A binder for this site on the DUF504 domain-containing protein of a Candidatus Woesearchaeota archaeon faced a mixed chemical problem. The target's strands displayed greasy side chains among charged ones, and the neighboring loops were largely polar. A partner had to cover the hydrocarbon while leaving the charges and backbone groups with water or a hydrogen-bonding partner.

The target sequence: MIPIKELLNKIKWDKNENPEDYTVGYYDRLKKEIIEIPYNKITHISENFMLIDANGEEKMIPLHAIKIARKKGEQLWKRPISKD

The starting design, an 88-residue minibinder: GRRRFRLRARVADDDDEARALAERFAGITVDASAFDEDETEDDIRAALMAAALEIFGPAPPRIESAEATDDEGRRYPFPFNGNRIRLR

Predicted starting complex, target first:
């Protein structure tokens, strides 16, 4: 399974990919759930984090918090939640 | 409980590009709950510093100072002392 950063960049730059097809889910320890967002809410992808648009405010999410990615609702990338 | 950090950087005032980056940097927040439980506030601040380095580059003259502020108003300055920039 490819690294999540490579997947996110592939979705952004690959001419055969439509970012509107994708959602990304990151884990929040306080809510104890995966929060899924449309890929198009990602405003910046870095080596160790991403910035997402959260109601007009940019929020930094570490890439290791990403646990799932879906294409057209179907899971195509996943890793375990290792924290409670 | 939930801790939110807001970023702030001071840049030289003669560079429109640096000013625009500083404004974007100042608009970034982070919720500690998106980090793993074994990641401390120092680890989160190191991640914020890494973000600053990526936004501004590693050159110290472009960034005069940077800090994080938590939701209780406490300030956590980042070390930019003599090219000793650390990610933690």
């Amino acid at each position: 399974m490819i690294p999540i950063k490579e997947l996110l960049n592939k979705i952004k730059w690959d001419k055969n990919e439509n970012p509107e097809d994708y959602t990304v889910g990151y884990y929040d320890r306080l809510k104890k759930e995966i929060i899924e967002i449309p890929y198009n809410k990602i405003t910046h992808i870095s080596e160790n984090f991403m910035l997402i648009d959260a109601n007009g405010e940019e929020k930094m999410i570490p890439l290791h918090a990403i646990k799932i990615a879906r294409k057209k609702g179907e899971q195509l990338w996943k890793r375990p939640i290792s924290k409670d | 409980g939930r801790r939110r950090f807001r970023l702030r950087a001071r840049v030289a005032d003669d560079d429109d590009e640096a000013r625009a980056l500083a404004e974007r940097f100042a608009g970034i927040t982070v919720d500690a709950s998106a980090f793993d439980e074994d990641e401390t506030e120092d680890d989160i601040r190191a991640a914020l510093m890494a973000a600053a380095l990526e936004i501004f580059g590693p050159a110290p003259p472009r960034i005069e100072s940077a800090e994080a502020t938590d939701d209780e108003g406490r300030r956590y300055p980042f070390p930019f002392n003599g090219n000793r920039i650390r990610l933690r």

All the structures and binding effects described here were computed, and none was measured. Each mutant carried substitutions in the binder and was compared with the baseline, the best design up to that point.

Changing isoleucine 28 to methionine decreased predicted affinity. This loop isoleucine had packed against the target's Leu51, and the mutant could not be placed on the target with confidence. Methionine is just as greasy but unbranched and more flexible, so shape may have mattered.

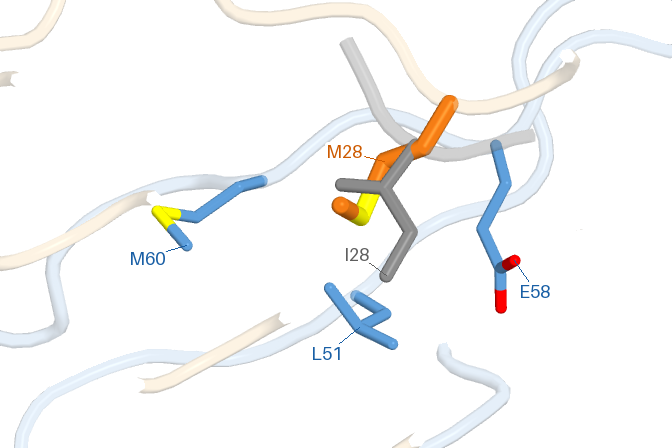
Isoleucine 28 to methionine near the target's Leu51, Glu58 and Met60, with the old side chain gray, the new one orange and target residues blue. In every panel, a dashed line is a polar contact in that particular model; only those that persist from model to model count as bonds in the text.

Alanine 47 to phenylalanine, in the second helix, was predicted to be beneficial. The alanine had only grazed the target's Met60, whereas the ring lay against its Asn48, Phe49, Met60 and Pro62. The binder's Ile28 and Ala51 also settled onto that methionine. The ring probably covered hydrophobic surface that a methyl group could not reach, and this mutant became the baseline.

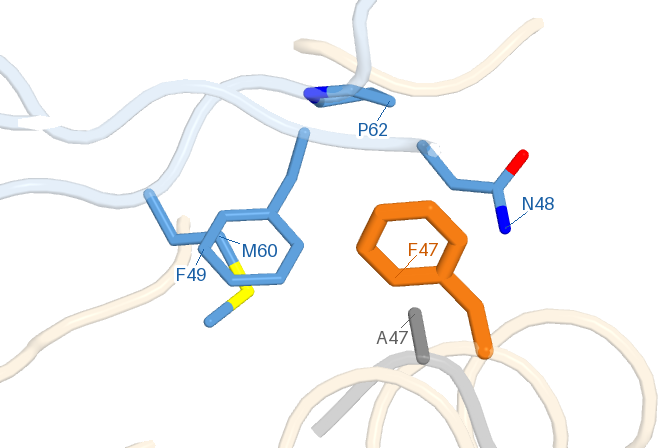
Alanine 47 to phenylalanine, with the target's Asn48, Phe49, Met60 and Pro62.

With glutamate 37 changed to aspartate, the design underperformed in silico. The loop glutamate had hardly met the target's Arg29, while the shorter acid packed against it and formed a salt bridge. That looked like a gain, so the contacts did not explain the result.

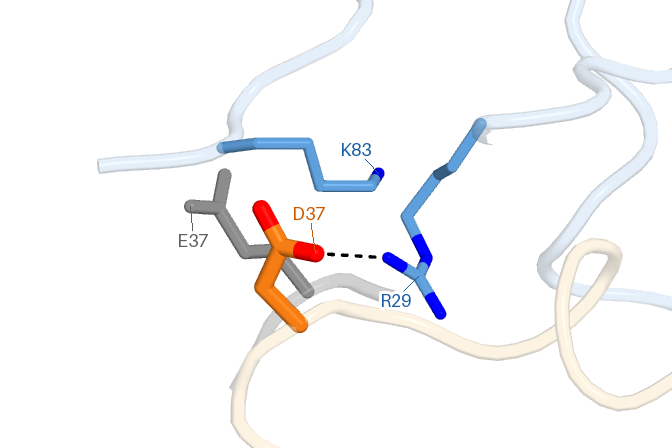
Glutamate 37 to aspartate, near the target's Arg29 and Lys83.

Threonine 29 to isoleucine ranked worse. This loop position kept its backbone hydrogen bonds to the target's Glu58 and Met60, and the new side chain added packing on the target's Glu57 and Lys59. Trading a hydroxyl for hydrocarbon may have been a poor fit for such charged neighbors.

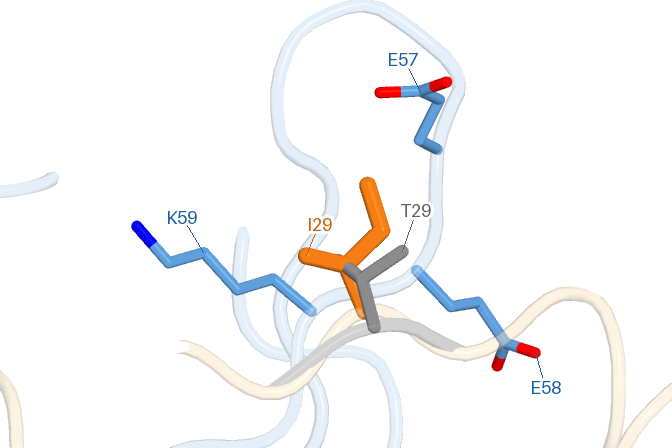
Threonine 29 to isoleucine, beside the target's Glu57, Glu58 and Lys59.

Glycine 27 to tyrosine, in the first helix, was computed to be highly unfavorable. The glycine had sat just within reach of the target's Glu57 and Glu58, and the mutant had no reliable binding pose. A ring may have lacked room, or the backbone may have needed glycine's freedom.

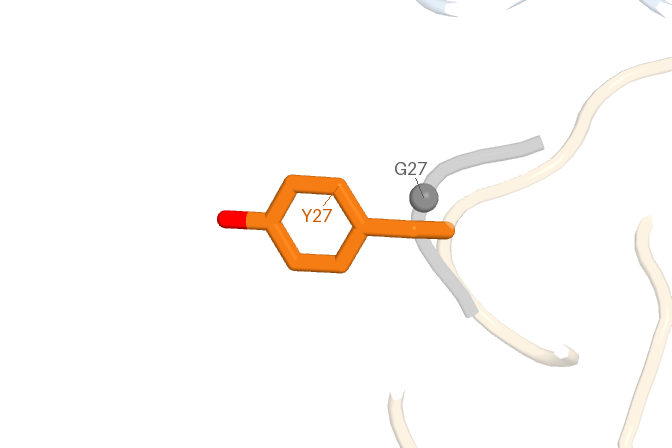
Glycine 27 to tyrosine, with no target residue close enough to draw.

Predicted affinity fell steeply with isoleucine 28 to tyrosine. The isoleucine now rested on both Leu51 and Met60 of the target, and replacing it again left the pose uncertain. As with methionine, this suggested a spot suited to isoleucine's compact, branched shape.

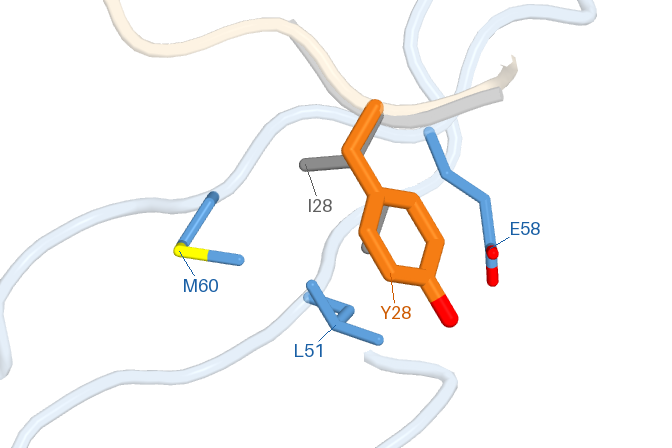
Isoleucine 28 to tyrosine, with the target's Leu51, Glu58 and Met60.

Arginine 24 to isoleucine was predicted to be deleterious. From the first helix, the arginine had made a salt bridge to the target's Glu58; the short, uncharged isoleucine found no lasting contact. Losing the charge pair was the likely cost.

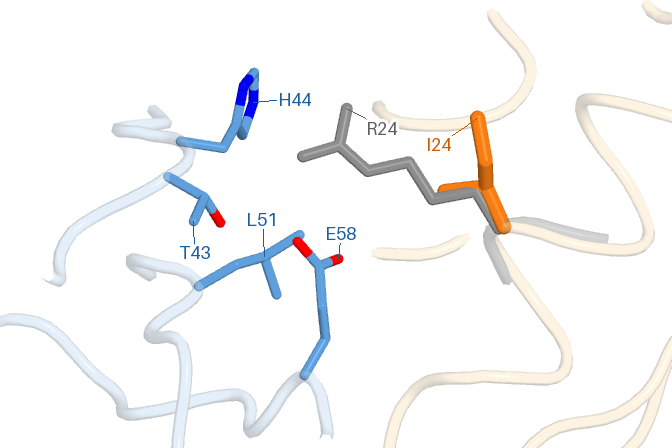
Arginine 24 to isoleucine, near the target's Thr43, His44, Leu51 and Glu58.

Phenylalanine 35 to tyrosine ranked far worse. The loop phenylalanine had packed on the target's Pro62 and hydrogen-bonded through its backbone to the target's Arg29. One added hydroxyl left no dependable pose, perhaps because it had neither space nor a polar partner.

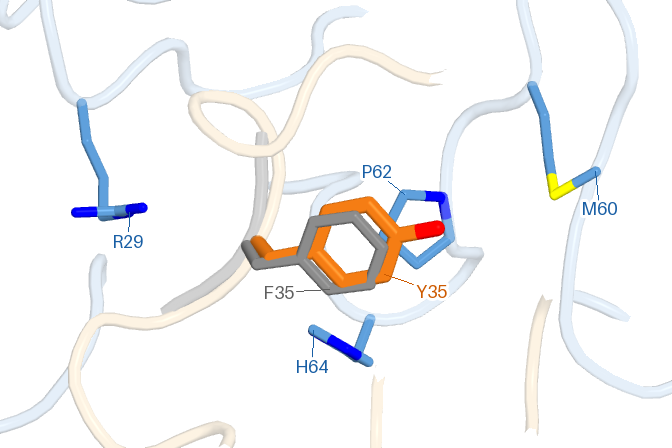
Phenylalanine 35 to tyrosine, among the target's Arg29, Met60, Pro62 and His64.

Combining aspartate 31 to threonine, alanine 34 to lysine and glutamate 39 to arginine greatly decreased predicted affinity. These loop substitutions removed the acids that had formed a salt bridge with the target's Lys59 and a hydrogen bond with its His64, and put a long cation where alanine had brushed its Tyr27, Ile61, Pro62 and Ala65. The complex could not be modelled confidently, and no single substitution could be blamed.

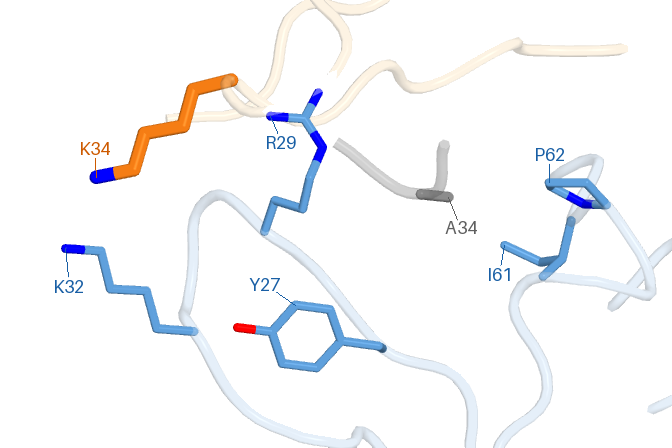
Alanine 34 to lysine, laid onto the earlier design's pose, with the target's Tyr27, Arg29, Ile61 and Pro62.

A mutant with isoleucine 28 to valine, threonine 29 to isoleucine and serine 33 to alanine underperformed badly in silico. It shortened the side chain resting on the target's Leu51 and Met60, repeated an unfavorable substitution, and removed the hydroxyl that bonded to the target's Asp28. No convincing pose emerged to separate these effects.

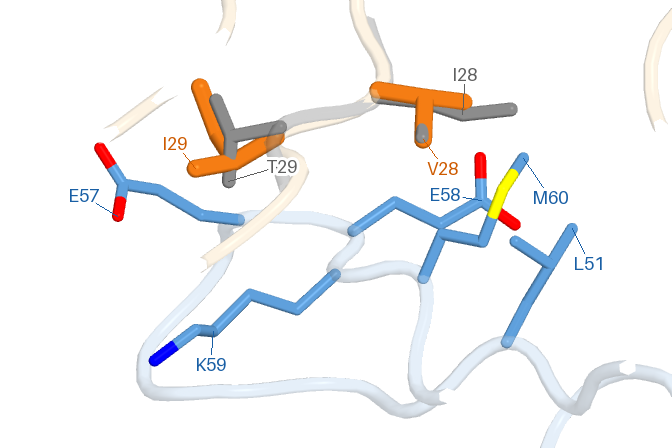
Threonine 29 to isoleucine and isoleucine 28 to valine, beside the target's Leu51 and Glu57 through Met60.

Together, phenylalanine 25 to tyrosine, serine 33 to alanine and alanine 34 to asparagine increased predicted affinity. In the first helix, Tyr25 packed on the target's Phe49 and Leu51, where phenylalanine had made no steady contact. Ala33 gave up the hydrogen bond to the target's Asp28 but kept the backbone bond to its Arg29, and the binder's Arg2 now paired with that aspartate. Asn34 lay against the target's Tyr26 and bonded to the backbone of its Tyr27.

These gains apparently outweighed the loss of the binder's Asp31 salt bridge and a Thr29 backbone bond. All three substitutions entered the baseline, with the credit undivided.

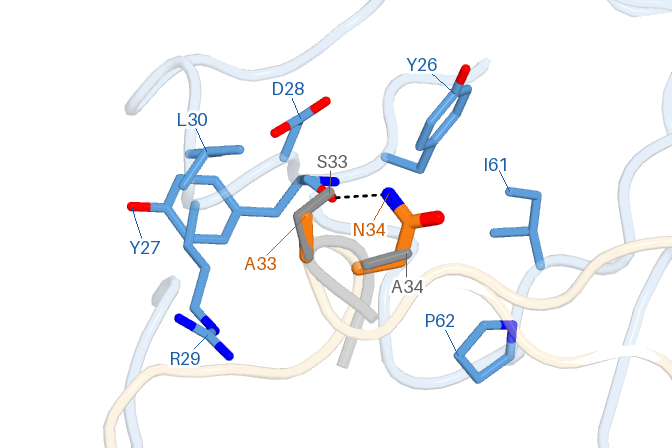
Alanine 34 to asparagine and serine 33 to alanine, with the target's Tyr26 through Leu30, Ile61 and Pro62.

Alanine 32 to valine, phenylalanine 35 to methionine and alanine 51 to serine were jointly computed to be very unfavorable. They added bulk near the target's Arg29, took the ring off its Pro62 and His64, and set a hydroxyl where alanine had packed on its Phe49. Any of these could have explained why the pose became unreliable.

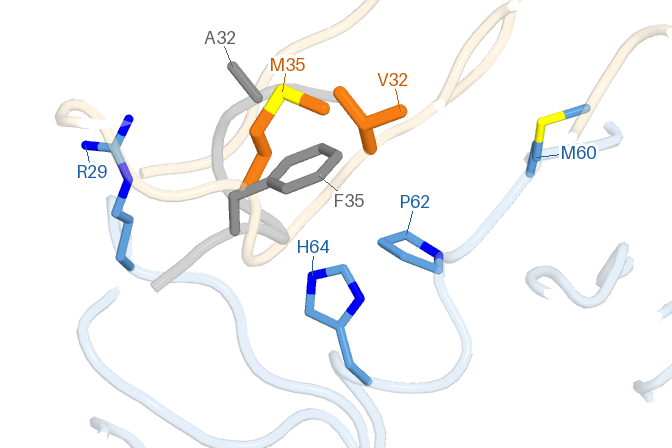
Phenylalanine 35 to methionine and alanine 32 to valine, laid onto the earlier design's pose, near the target's Arg29, Met60, Pro62 and His64.

Glutamate 54 to aspartate, in the second helix, outperformed the baseline in silico. The shorter acid kept hydrogen bonds to the target's Ser46 and the backbone of its Glu47, but let go of its Asn48 and Phe49. Elsewhere, the binder's Asn34 gained packing on the target's Pro62. Aspartate may have held this target loop at a smaller cost in flexibility, and it was carried forward.

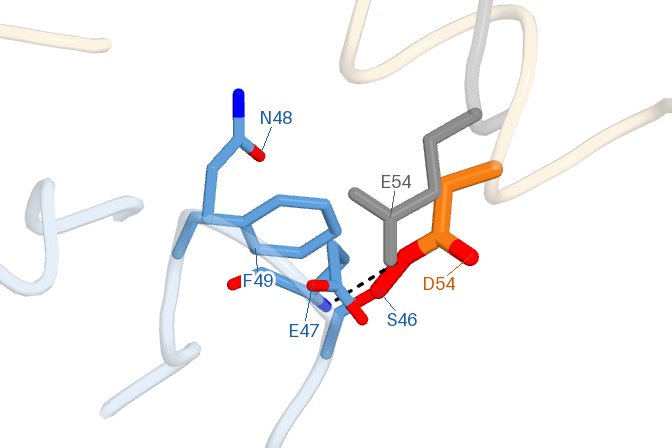
Glutamate 54 to aspartate, facing the target's Ser46, Glu47, Asn48 and Phe49.

Glutamate 37 to aspartate, with phenylalanine 56 to asparagine and proline 77 to arginine, ranked far worse. Asp37 again formed a salt bridge with the target's Arg29, while the binder's Tyr25 left the target's Leu51. Positions 56 and 77 had no steady target contact before or after, so any harm from them may have come through the binder's fold.

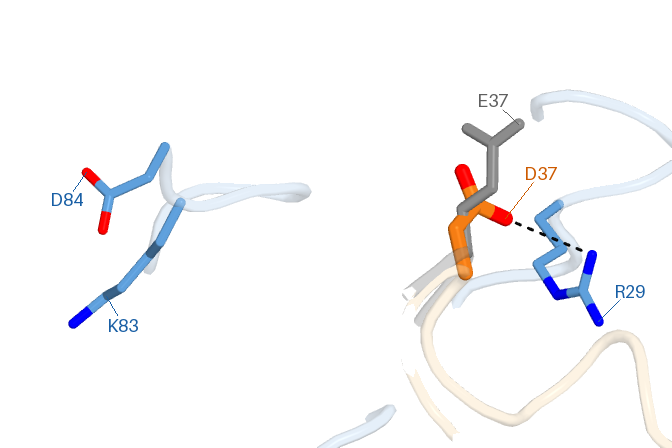
Glutamate 37 to aspartate, near the target's Arg29, Lys83 and Asp84.

Predicted affinity dropped sharply for threonine 29 to isoleucine, glutamate 37 to aspartate and glutamate 39 to alanine. Ile29 packed on the target's Glu57 and Asp37 on its Arg29, but Ala39 could not keep the hydrogen bond to its His64. The binder's Tyr25 also came away from the target's Phe49 and Leu51, so peripheral contacts seemed to replace more valuable ones.

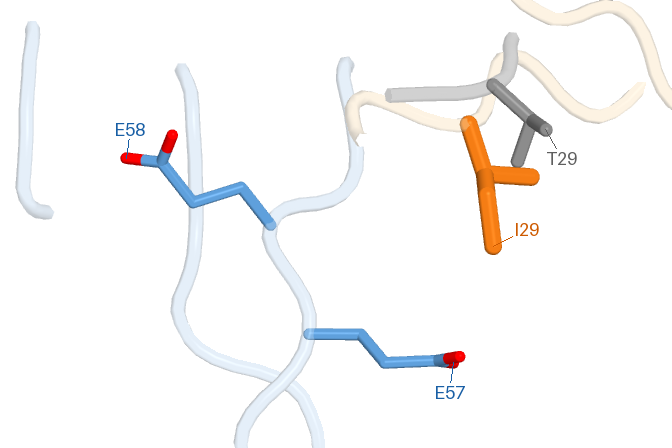
Threonine 29 to isoleucine, beside the target's Glu57 and Glu58.

Phenylalanine 5 to tyrosine, threonine 29 to isoleucine and glutamate 37 to aspartate were together predicted to be strongly deleterious. Position 5, in the first strand, stayed off the target. Ile29 leaned on the target's Glu57 and Lys59, and Asp37 on its Arg29. The binder's Asp31 recovered its salt bridge, but its Tyr25 again lost the target's Phe49 and Leu51, plausibly a poor exchange.

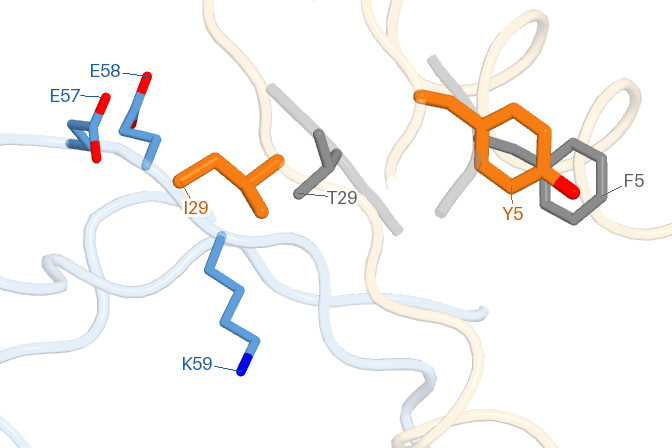
Threonine 29 to isoleucine and phenylalanine 5 to tyrosine, with the target's Glu57, Glu58 and Lys59.

Aspartate 54 to histidine underperformed by a wide margin in silico. The histidine packed and hydrogen-bonded with the target's His44, abandoning its Ser46 and Glu47, and the binder's Arg2 lost the target's Asp28 and Leu30. Both acids had bonded to the Ser46 loop, which suggested that a carboxylate suited it better than a ring.

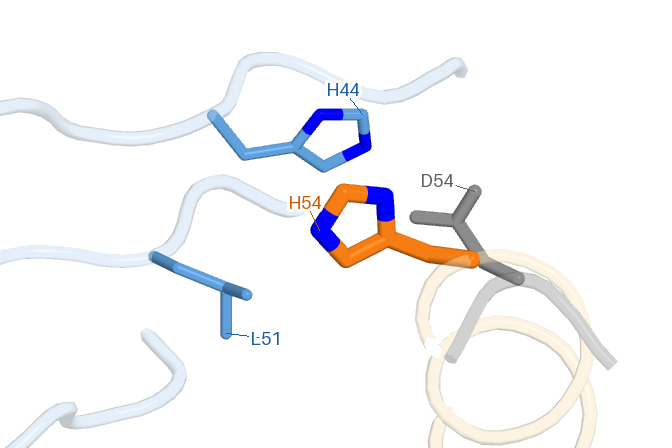
Aspartate 54 to histidine, with the old binder laid onto the new pose, near the target's His44 and Leu51.

Arginine 2 to leucine, threonine 29 to isoleucine and proline 58 to glutamate were computed to be highly unfavorable as a set. Leu2 still touched the target's Leu30 but could not form the salt bridge to its Asp28. Ile29 packed on the target's Glu57 and Lys59, and the binder's Glu58 made no steady contact. The binder's Tyr25 lost its hydrophobic packing, which may have added to the cost.

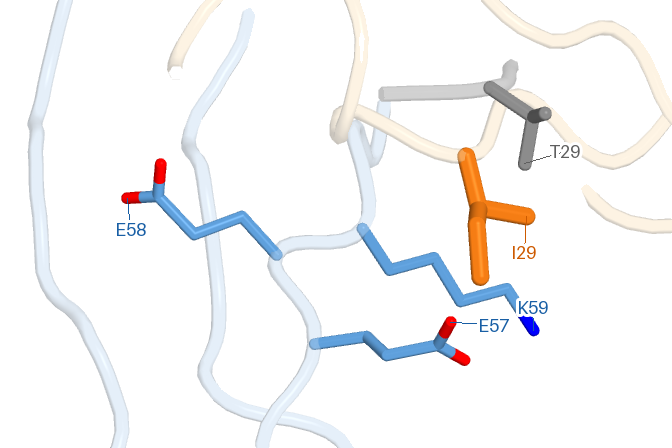
Threonine 29 to isoleucine, with the target's Glu57, Glu58 and Lys59.

On its own, proline 58 to glutamate ranked far worse. Neither residue at this loop position held on to the target, yet the binder's Tyr25 lost the target's Phe49 and Met60. The rigid proline may have shaped the binder indirectly, and its removal could account for much of the preceding result.

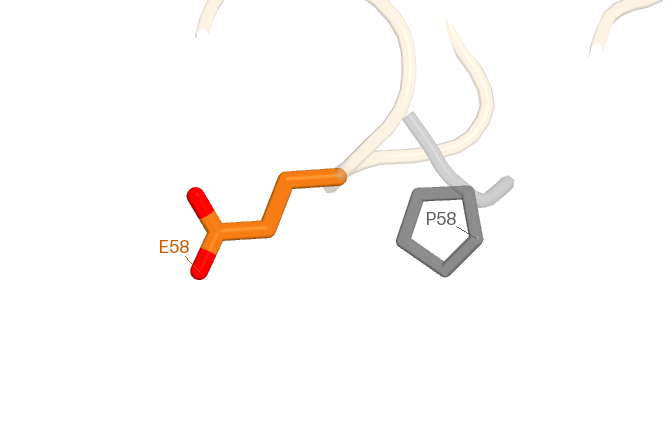
Proline 58 to glutamate, with no target residue near enough to draw.

The best design ranked far better than the start and had a confidently predicted interface. It carried phenylalanine 25 to tyrosine, serine 33 to alanine, alanine 34 to asparagine, alanine 47 to phenylalanine and glutamate 54 to aspartate.

Its sequence: GRRRFRLRARVADDDDEARALAERYAGITVDAANFDEDETEDDIRAFLMAAALDIFGPAPPRIESAEATDDEGRRYPFPFNGNRIRLR

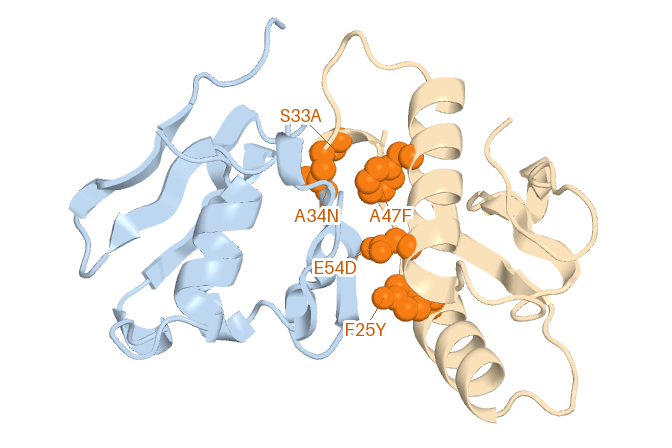
The whole final complex, with the target pale blue, the binder pale orange and side chains that differ from the start as orange spheres.

The predictions favored close coverage of the target's Phe49, Leu51, Met60 and Pro62, using the binder's Phe47, branched Ile28 and unhydroxylated Phe35. Tyr25 joined that cover, though it was only tested alongside Ala33 and Asn34. Along the binder's loop, backbone hydrogen bonds held the target's Met60 and Arg29. At the rim, the predictions favored an arginine at binder position 24 for the target's Glu58 and a short acid at 54 for its Ser46 loop. The binder's Arg2 and Glu39 paired with the target's Asp28 and His64, but neither was changed alone.

They disfavored a bulky replacement for the binder's Gly27, isoleucine at 29, aspartate at 37, histidine at 54 and glutamate in place of Pro58. Extra contacts at the charged edge were no guarantee of higher predicted affinity, especially when the hydrophobic center lost its cover.